# Side-chain changes in a nanobody against a yeast elongation factor 1 gamma homolog

The nanobody (VHH) covers a largely hydrophobic surface of helices and flanking loops on the GST C-terminal domain of the putative elongation factor 1 gamma homolog from Saccharomyces cerevisiae. All structures and outcomes here are computed, and none is measured.

Target: DFKTRADILRWESLSNSDFLNEVCEVFFPLIGVKPYNATEFKAARENVDTIVSLYEKRLKKQQYLVCDDHETLADLISAAAFSLGFISFFDETWRSKHPEVTRWFNRVIKSRFFEGEFESFKMCETEMQPIK

Starting binder: QVQLQESGGGLVQPGGSLRLSCAASGFTGSPYFMNWVRQAPGEGREWVSSIFGLVDPTYYADSVKGRFTIARDNVKNTLYLLMDSLKSDDTAVYYCARLDLDGVSPGYDFSSWGQGTQVTVSS

Co-folded model of the target and the binder:
């Protein structure tokens, strides 16, 4: 229905326009692709957590971003973006503070649409630090 | 090991269009993103666009959203970047880069890079 379709577009837009950009601003300095800038890095980290709080709040209410009982494209797109965080800076401490997103991510990466691609995926135990 | 080669760069006028190609060979078996990254003279690398390997979610930097389109042809193992409404600020060397998620660690670069292709937007 129209409400469901609008929700899918809303969450896809958040993932594409806001979340991935901020995750990349953290991720690229961590892996050495982009030079580290302390001010930009700190701001990006804060923005990531602000956006994640929207996901956490939504996922307290339902199993998936749009529907309660199955994933949609919104979940798949969002999980792909979250994977950059989970491999690099969403560490054990971070995950304990964001249990609904963490549980949701572990559920979504088992989706048949990913066809086992995430079987070898390993979340970081301790947040990476940029090479200064 | 994955090897990448870009083509399709060139000189265009503002408002023009180009299509970049990145031929890929080799294979790993891990989740991955294919990426376009650009570097303007005297500046750092700037992420442009990504596509996830299996399910085709696409991602764009704000500076190119609505103007650039990333696409993949799995039969030809080719990544594309269709660039429309080009501006002088888009002038850069454009690199195709692969990010394998199973090998990420501190100081890790993208797992594979192409040689780059020059795009120049000038009147």
């Amino acid at each position: 229905d129209f409400k469901t379709r609008a929700d899918i577009l809303r969450w896809e837009s958040l993932s594409n326009s806001d979340f991935l950009n901020e995750v990349c601003e953290v991720f690229f300095p961590l892996i050495g692709v982009k030079p580290y800038n302390a001010t930009e890095f700190k701001a990006a980290r804060e923005n990531v957590d602000t956006i994640v709080s929207l996901y956490e709040k939504r996922l307290k209410k339902q199993q998936y971003l749009v529907c309660d009982d199955h994933e949609t494209l919104a979940d798949l797109i969002s999980a792909a973006a979250f994977s950059l965080g989970f491999i690099s800076f969403f560490d054990e401490t971070w995950r304990s503070k964001h249990p609904e997103v963490t549980r949701w991510f572990n559920r979504v990466i088992k989706s048949r649409f990913f066809e086992g691609e995430f079987e070898s995926f390993k979340m970081c135990e301790t947040e990476m630090q940029p090479i200064k | 090991q994955v090897q990448l080669q870009e083509s399709g760069g060139g000189l265009v006028q503002p408002g023009g269009s180009l299509r970049l190609s990145c031929a890929a060979s080799g294979f790993t078996g891990s989740p991955y993103f294919m990426n376009w990254v650009r570097q303007a003279p005297g500046e750092g690398r700037e992420w442009v666009s990504s596509i996830f390997g299996l399910v085709d979610p696409t991602y764009y930097a704000d500076s190119v959203k609505g103007r650039f389109t990333i696409a993949r042809d799995n039969v030809k193992n080719t990544l594309y970047l269709l660039m429309d409404s080009l501006k002088s600020d888009d002038t850069a060397v454009y690199y195709c880069a692969r990010l394998d998620l199973d090998g990420v660690s501190p100081g890790y670069d993208f797992s594979s890079w192409g040689q780059g292709t020059q795009v120049t937007v000038s009147s």

Numbering is sequential along each chain and follows no antibody scheme. Target residues are identified as such; all others belong to the binder.

## Design 1: S105I

With S105I in place, the binder is predicted to match the starting design. In CDR3, Ser105 grazes target Ile31 and Met128, whereas isoleucine packs against target Ile87 and Met128, and Leu101 reaches target Phe121. The added contacts bring no evident benefit, and serine stays.

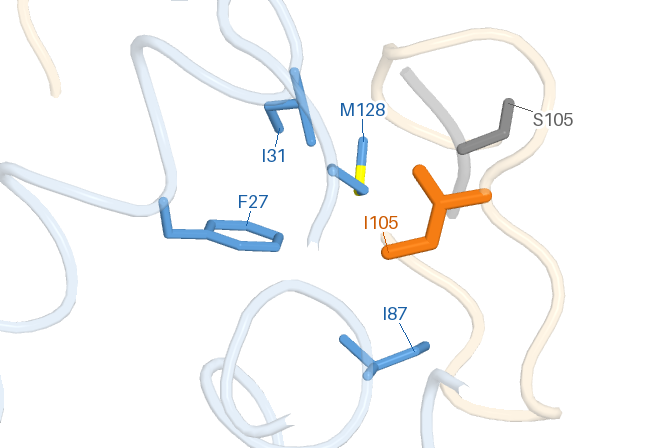
S105I, with the old side chain gray, the new one orange, and target Phe27, Ile31, Ile87 and Met128 blue. In every panel, a dashed line is a polar contact in that particular model; the description keeps to bonds found in a majority of the models.

## Design 2: F110R

With F110R, affinity is expected to decrease. Phe110 in CDR3 rests on target Phe28 and Val33, while arginine finds no lasting contact. A charged group probably suits this nonpolar patch poorly, and the change is dropped.

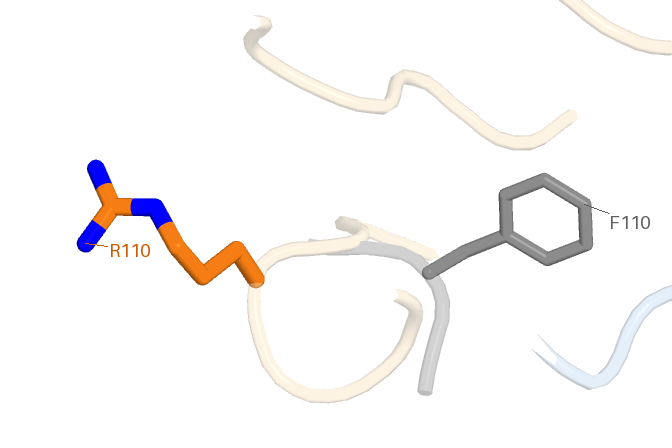
F110R, with the old binder superimposed on the new pose and no target residue close enough to draw.

## Design 3: Y32H and G107L

Together, Y32H and G107L appear detrimental to modelled binding. In CDR1, histidine loses the tyrosine's faint contact with target Glu117. In CDR3, Gly107 skims target Leu30, Ile31, Gly32 and Ile131, while leucine settles on the last of these. Neither change can be blamed alone, and neither is kept.

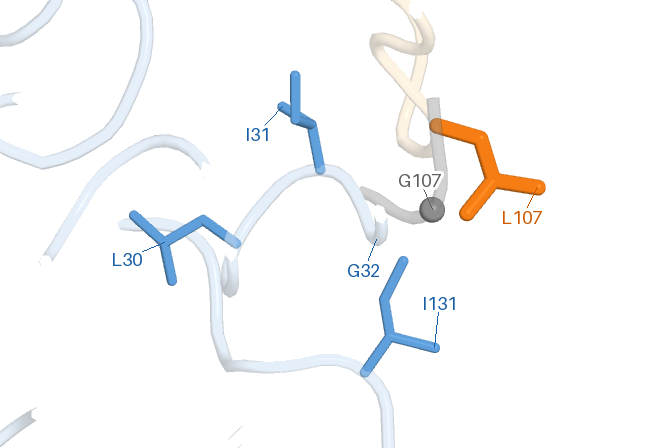
G107L beside target Leu30, Ile31, Gly32 and Ile131.

## Design 4: L99V

When L99V is introduced, predicted binding declines. Leu99 in CDR3 lies against target Phe27, but valine only brushes target Phe27 and Ile31. Valine seems too short to pack well on the ring, so leucine stays.

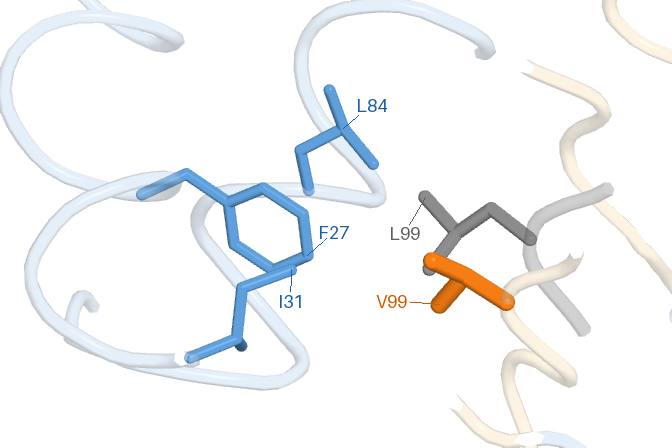
L99V beside target Phe27, Ile31 and Leu84.

## Design 5: L101V

With L101V in place, the binder is predicted to equal the best design so far. Leu101 in CDR3 lightly touches target Ser83, Leu84, Ile87 and Phe121; valine packs on target Leu84. The pose shifts, bringing Phe33, Trp47 and Phe52 against target Cys24, Lys34 and Leu20, respectively. This rearrangement offers no clear advantage and is not adopted.

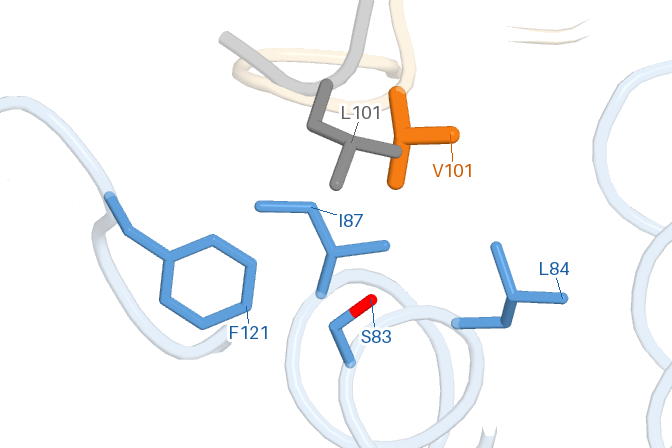
L101V beside target Ser83, Leu84, Ile87 and Phe121.

## Design 6: G107R and Y108L

With G107R and Y108L in CDR3, affinity is expected to fall. Arg107 merely grazes target Ile131. Leu108 packs against target Ile31, Ile87 and Met128, but lacks the backbone hydrogen bond from Tyr108 to target Ile31, and Pro106 leaves target Met128. The new packing may not repay the disturbance to the loop, and both changes are dropped.

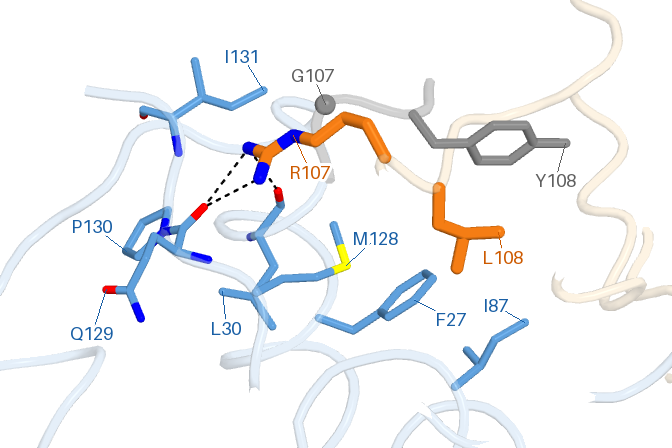
Y108L and G107R near target Phe27, Leu30, Ile87, Met128 and Ile131, with the old binder superimposed.

## Design 7: Y32H and Y108A

Y32H and Y108A appear beneficial to modelled binding, and both are carried forward. His32 gives up a marginal contact with target Glu117, Ala108 preserves the backbone hydrogen bond to target Ile31, and Leu101 gains packing on target Phe121. That bond evidently needs no aromatic ring, but the contacts do not reveal which change helps.

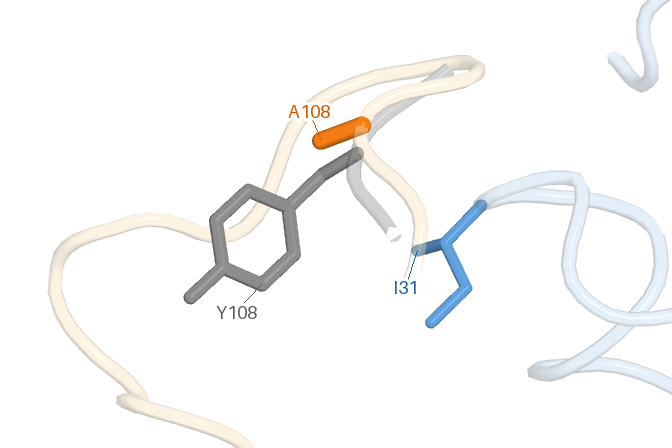
Y108A beside target Ile31.

## Design 8: G107L

When G107L alone enters the best design so far, predicted binding declines sharply. Gly107 now makes a backbone hydrogen bond with target Leu30, which leucine trades for packing on target Ile31 and Met128. Pro31 gains target Phe118, but Val104 leaves target Phe27, Pro106 leaves target Met128, and Ala108 loses its backbone bond. Glycine, which probably lets the loop sit close, is retained.

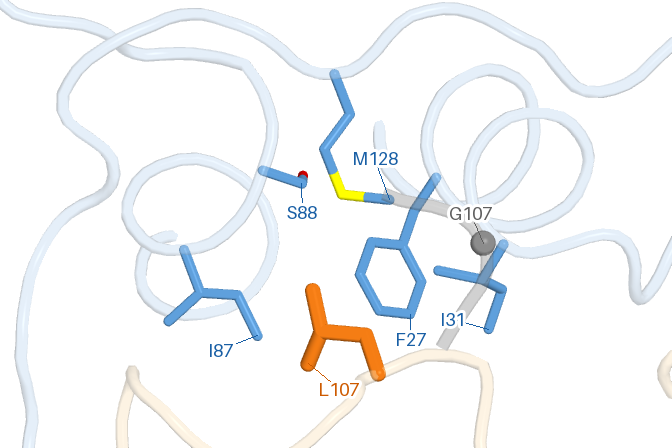
G107L near target Phe27, Ile31, Ile87 and Met128, with the old binder superimposed.

## Design 9: G53R and F110V

With G53R and F110V in place, the binder is predicted to fall far short of the best design so far. In CDR2, Arg53 forms a salt bridge with target Glu117, which glycine hardly reaches. However, Val110 loses the phenylalanine's packing on target Phe28 and Val33, Phe52 leaves target Phe114, and Gly107 loses its backbone bond. These losses may outweigh the charge pairing; neither change is kept.

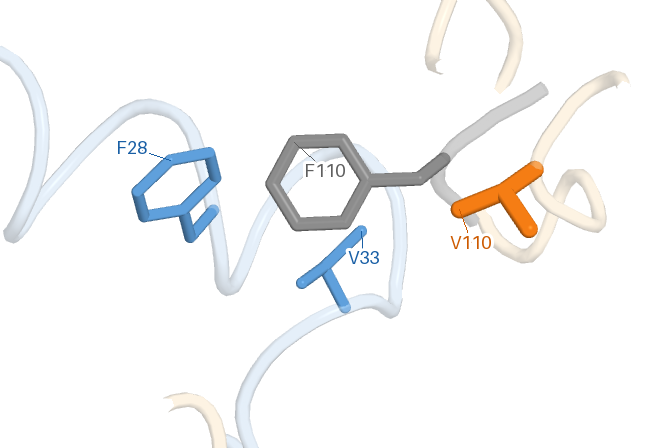
F110V beside target Phe28 and Val33.

## Design 10: P31N and P106G

With P31N and P106G, affinity is expected to drop steeply. In CDR1, Asn31 keeps the proline's packing on target Glu117 and adds hydrogen bonds through its backbone. Gly106 retains only a trace of the proline's contact with target Met128, and Trp47, Leu54 and Pro57 also lose contacts. Removing prolines may loosen the loops, and both are retained.

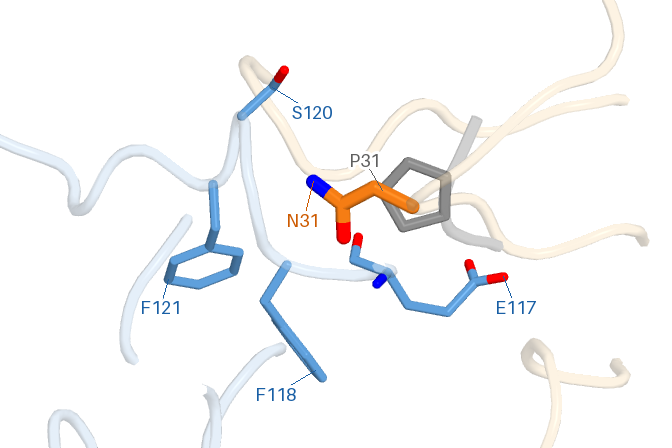
P31N beside target Glu117, Phe118, Ser120 and Phe121.

## Design 11: G107I and F110V

G107I and F110V appear strongly detrimental to modelled binding. Ile107 leans on target Ile31 but forfeits the backbone bond to target Leu30, while Val110 falls short of target Phe28 and Val33. Val104, Pro106 and Asp109 also lose contacts, suggesting wider disruption of CDR3. The pair is discarded.

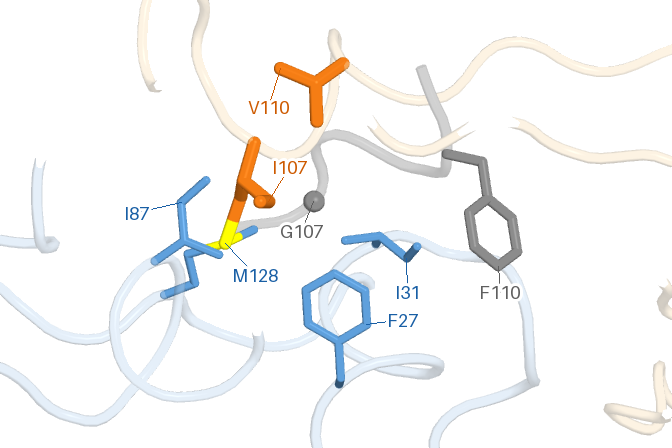
G107I and F110V with target Phe27, Ile31, Ile87 and Met128, and the old binder superimposed.

## Design 12: P106I and G107L

When P106I and G107L are introduced, predicted binding weakens greatly. Position 106 moves from target Met128 to target Ile87, and Leu107 again exchanges a backbone bond for packing. Val104 loses target Phe27, Ile87 and Met128, possibly displaced by its bulkier neighbors. Neither change is kept.

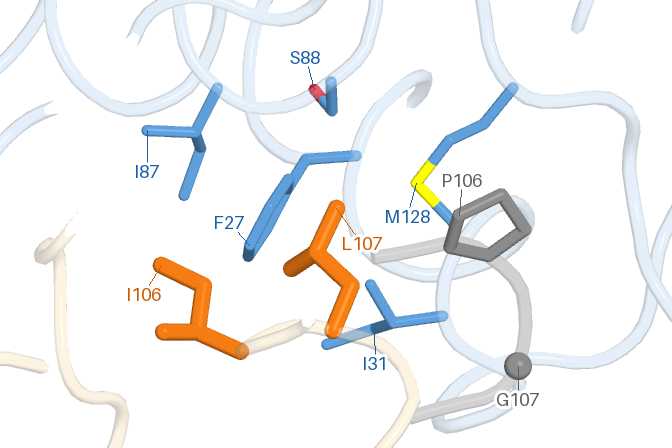
G107L and P106I near target Phe27, Ile31, Ile87 and Met128, with the old binder superimposed.

## Design 13: P57R and S105K

With P57R and S105K in place, the binder is predicted to outbind the best design so far, and both are carried forward. Pro57 in CDR2 rests on target Ile77; arginine instead lies along target Leu20 and hydrogen-bonds to target Asn16 and Asn21. Lys105, like serine, makes only glancing contact.

The pose shifts: Phe33 exchanges target Ala80 for target Phe27 and Phe28, while framework Arg45 and Trp47 leave target Val33 and Leu20, respectively. Arginine's long stem and polar tip plausibly suit its mixed site, although its contribution is not isolated.

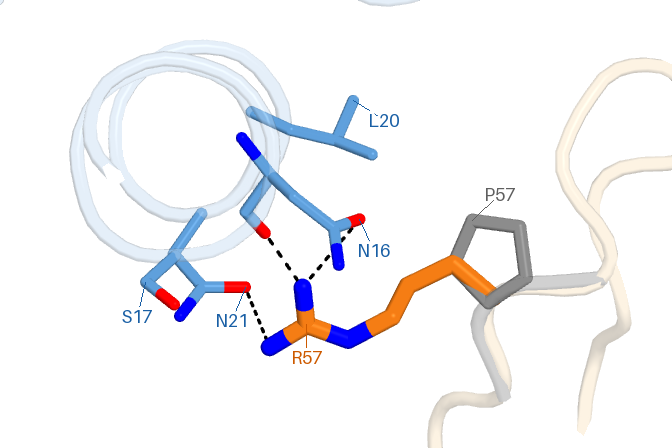
P57R near target Asn16, Ser17, Leu20 and Asn21, with the old binder superimposed.

## Design 14: F52N

With F52N, affinity is expected to decrease greatly. Phe52 in CDR2 covers target Ala80 and Leu84, whereas asparagine holds no stable contact. Leu101 gains some packing, but Phe33 and Leu54 lose some. A small polar group probably leaves this hydrophobic patch unfilled, so phenylalanine stays.

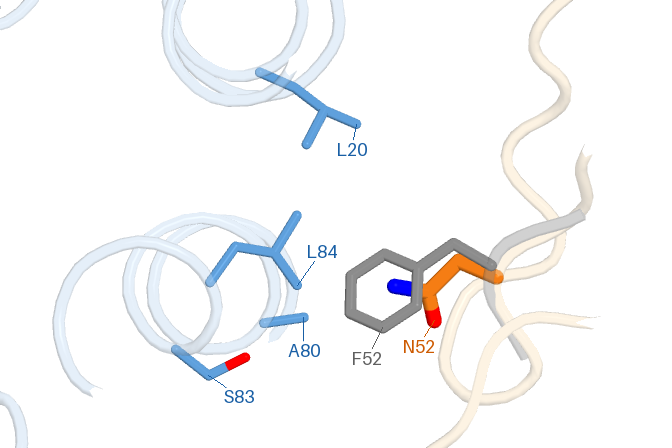
F52N beside target Leu20, Ala80, Ser83 and Leu84.

## Design 15: F52D and P106L

F52D and P106L appear severely detrimental to modelled binding and are dropped. Asp52 loses target Ala80 and scarcely reaches target Leu84. Leu106 keeps the proline's contact with target Met128, but Val104 leaves target Phe27 and Ala108 loses its backbone bond. Design 14 suggests that removing Phe52 could suffice, leaving the cost of P106L uncertain.

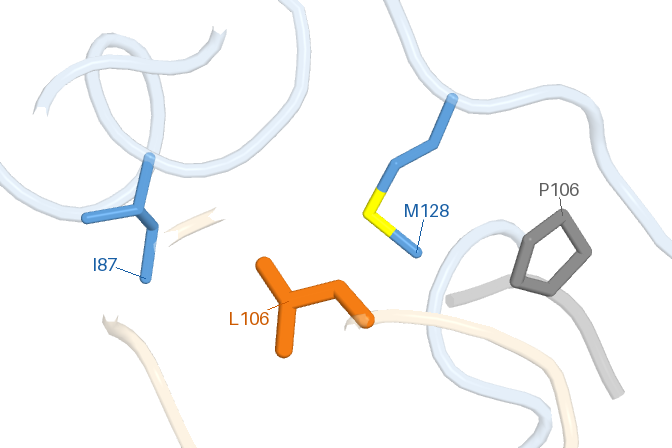
P106L near target Ile87 and Met128, with the old binder superimposed.

## Design 16: G29Y and K105W

When G29Y and K105W are introduced, predicted binding declines steeply. In CDR1, Tyr29 loses the glycine's slight contact with target Gly116 and Glu117. Trp105 packs on target Ile31, which lysine only brushes. His32 gains a hydrogen bond to target Glu117, while Phe33, Leu54 and Leu101 leave target Phe27, Phe118 and Leu84, respectively. These mixed effects do not clearly explain so large a decline, and neither change is kept.

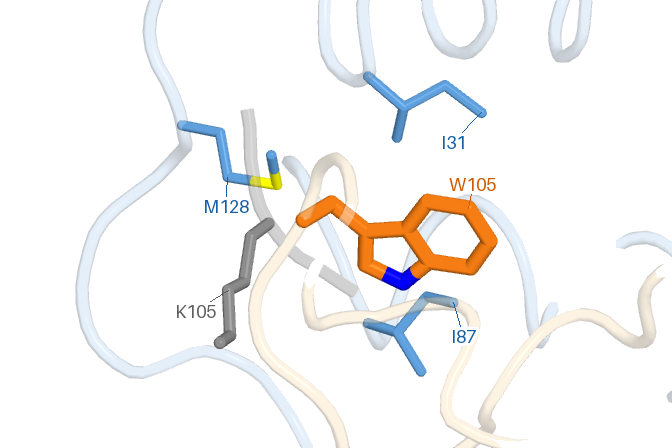
K105W beside target Ile31, Ile87 and Met128.

## Design 17: F52W

With F52W in place, the binder is predicted to underperform the best design so far. Tryptophan covers target Ala80 and Leu84 as phenylalanine does, but Leu101 replaces Val104 against target Phe27. The larger ring may disturb the surrounding fit, and phenylalanine stays.

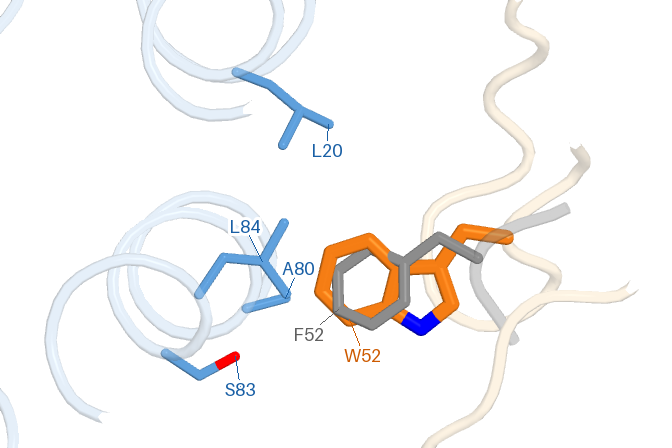
F52W beside target Leu20, Ala80, Ser83 and Leu84.

## Design 18: A108L

With A108L, affinity is expected to increase, and the change is kept. Leucine preserves the alanine's backbone bond to target Ile31 and packing on target Gly32, and extends to target Val33. Phe110 leaves that valine, and Trp47 leaves target Lys34. Leucine probably helps by adding nonpolar contact with the backbone bond intact, unlike in design 6, where it accompanies Arg107.

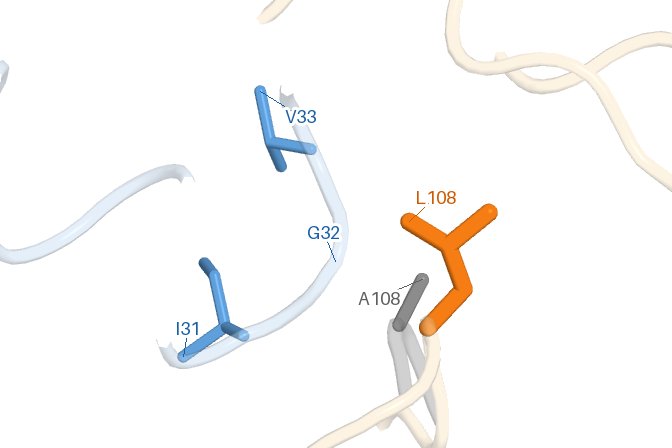
A108L beside target Ile31, Gly32 and Val33.

## The final design and what the target favors

Design 18 is the best overall, differing from the start by Y32H, P57R, S105K and Y108L. It is predicted to bind far better than the starting design, and its interface is modelled with confidence.

Final binder: QVQLQESGGGLVQPGGSLRLSCAASGFTGSPHFMNWVRQAPGEGREWVSSIFGLVDRTYYADSVKGRFTIARDNVKNTLYLLMDSLKSDDTAVYYCARLDLDGVKPGLDFSSWGQGTQVTVSS

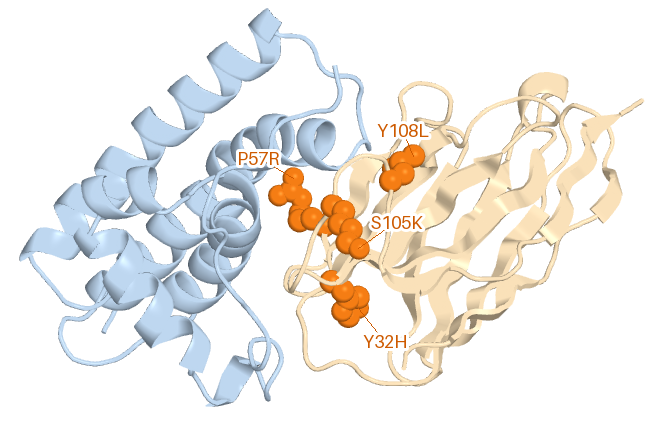
The final complex, with the target pale blue, the binder pale orange, and side chains that differ from the start as orange spheres.

The predictions favor a hydrophobic center with closely fitted side chains. Phenylalanine at 52 suits target Ala80 and Leu84 better than polar residues or tryptophan, and leucine at 99 reaches target Phe27 better than valine. Phe33, Leu54 and Val104 add packing, although alternatives there are untested. Phenylalanine is preferred at 110 wherever it is challenged, though it is not a main contact in the final model. Near target Asn16 and Asn21, the favored residue is Arg57, a long hydrogen-bond donor tested only alongside Lys105.

In CDR3, the predictions favor backbone hydrogen bonds around target Ile31, with glycine at 107, leucine at 108 and, less certainly, proline at 106. They argue against bulk at 107, against replacing the rings at 52 and 110, and against changes that gain a local contact while unseating the rest of the loop.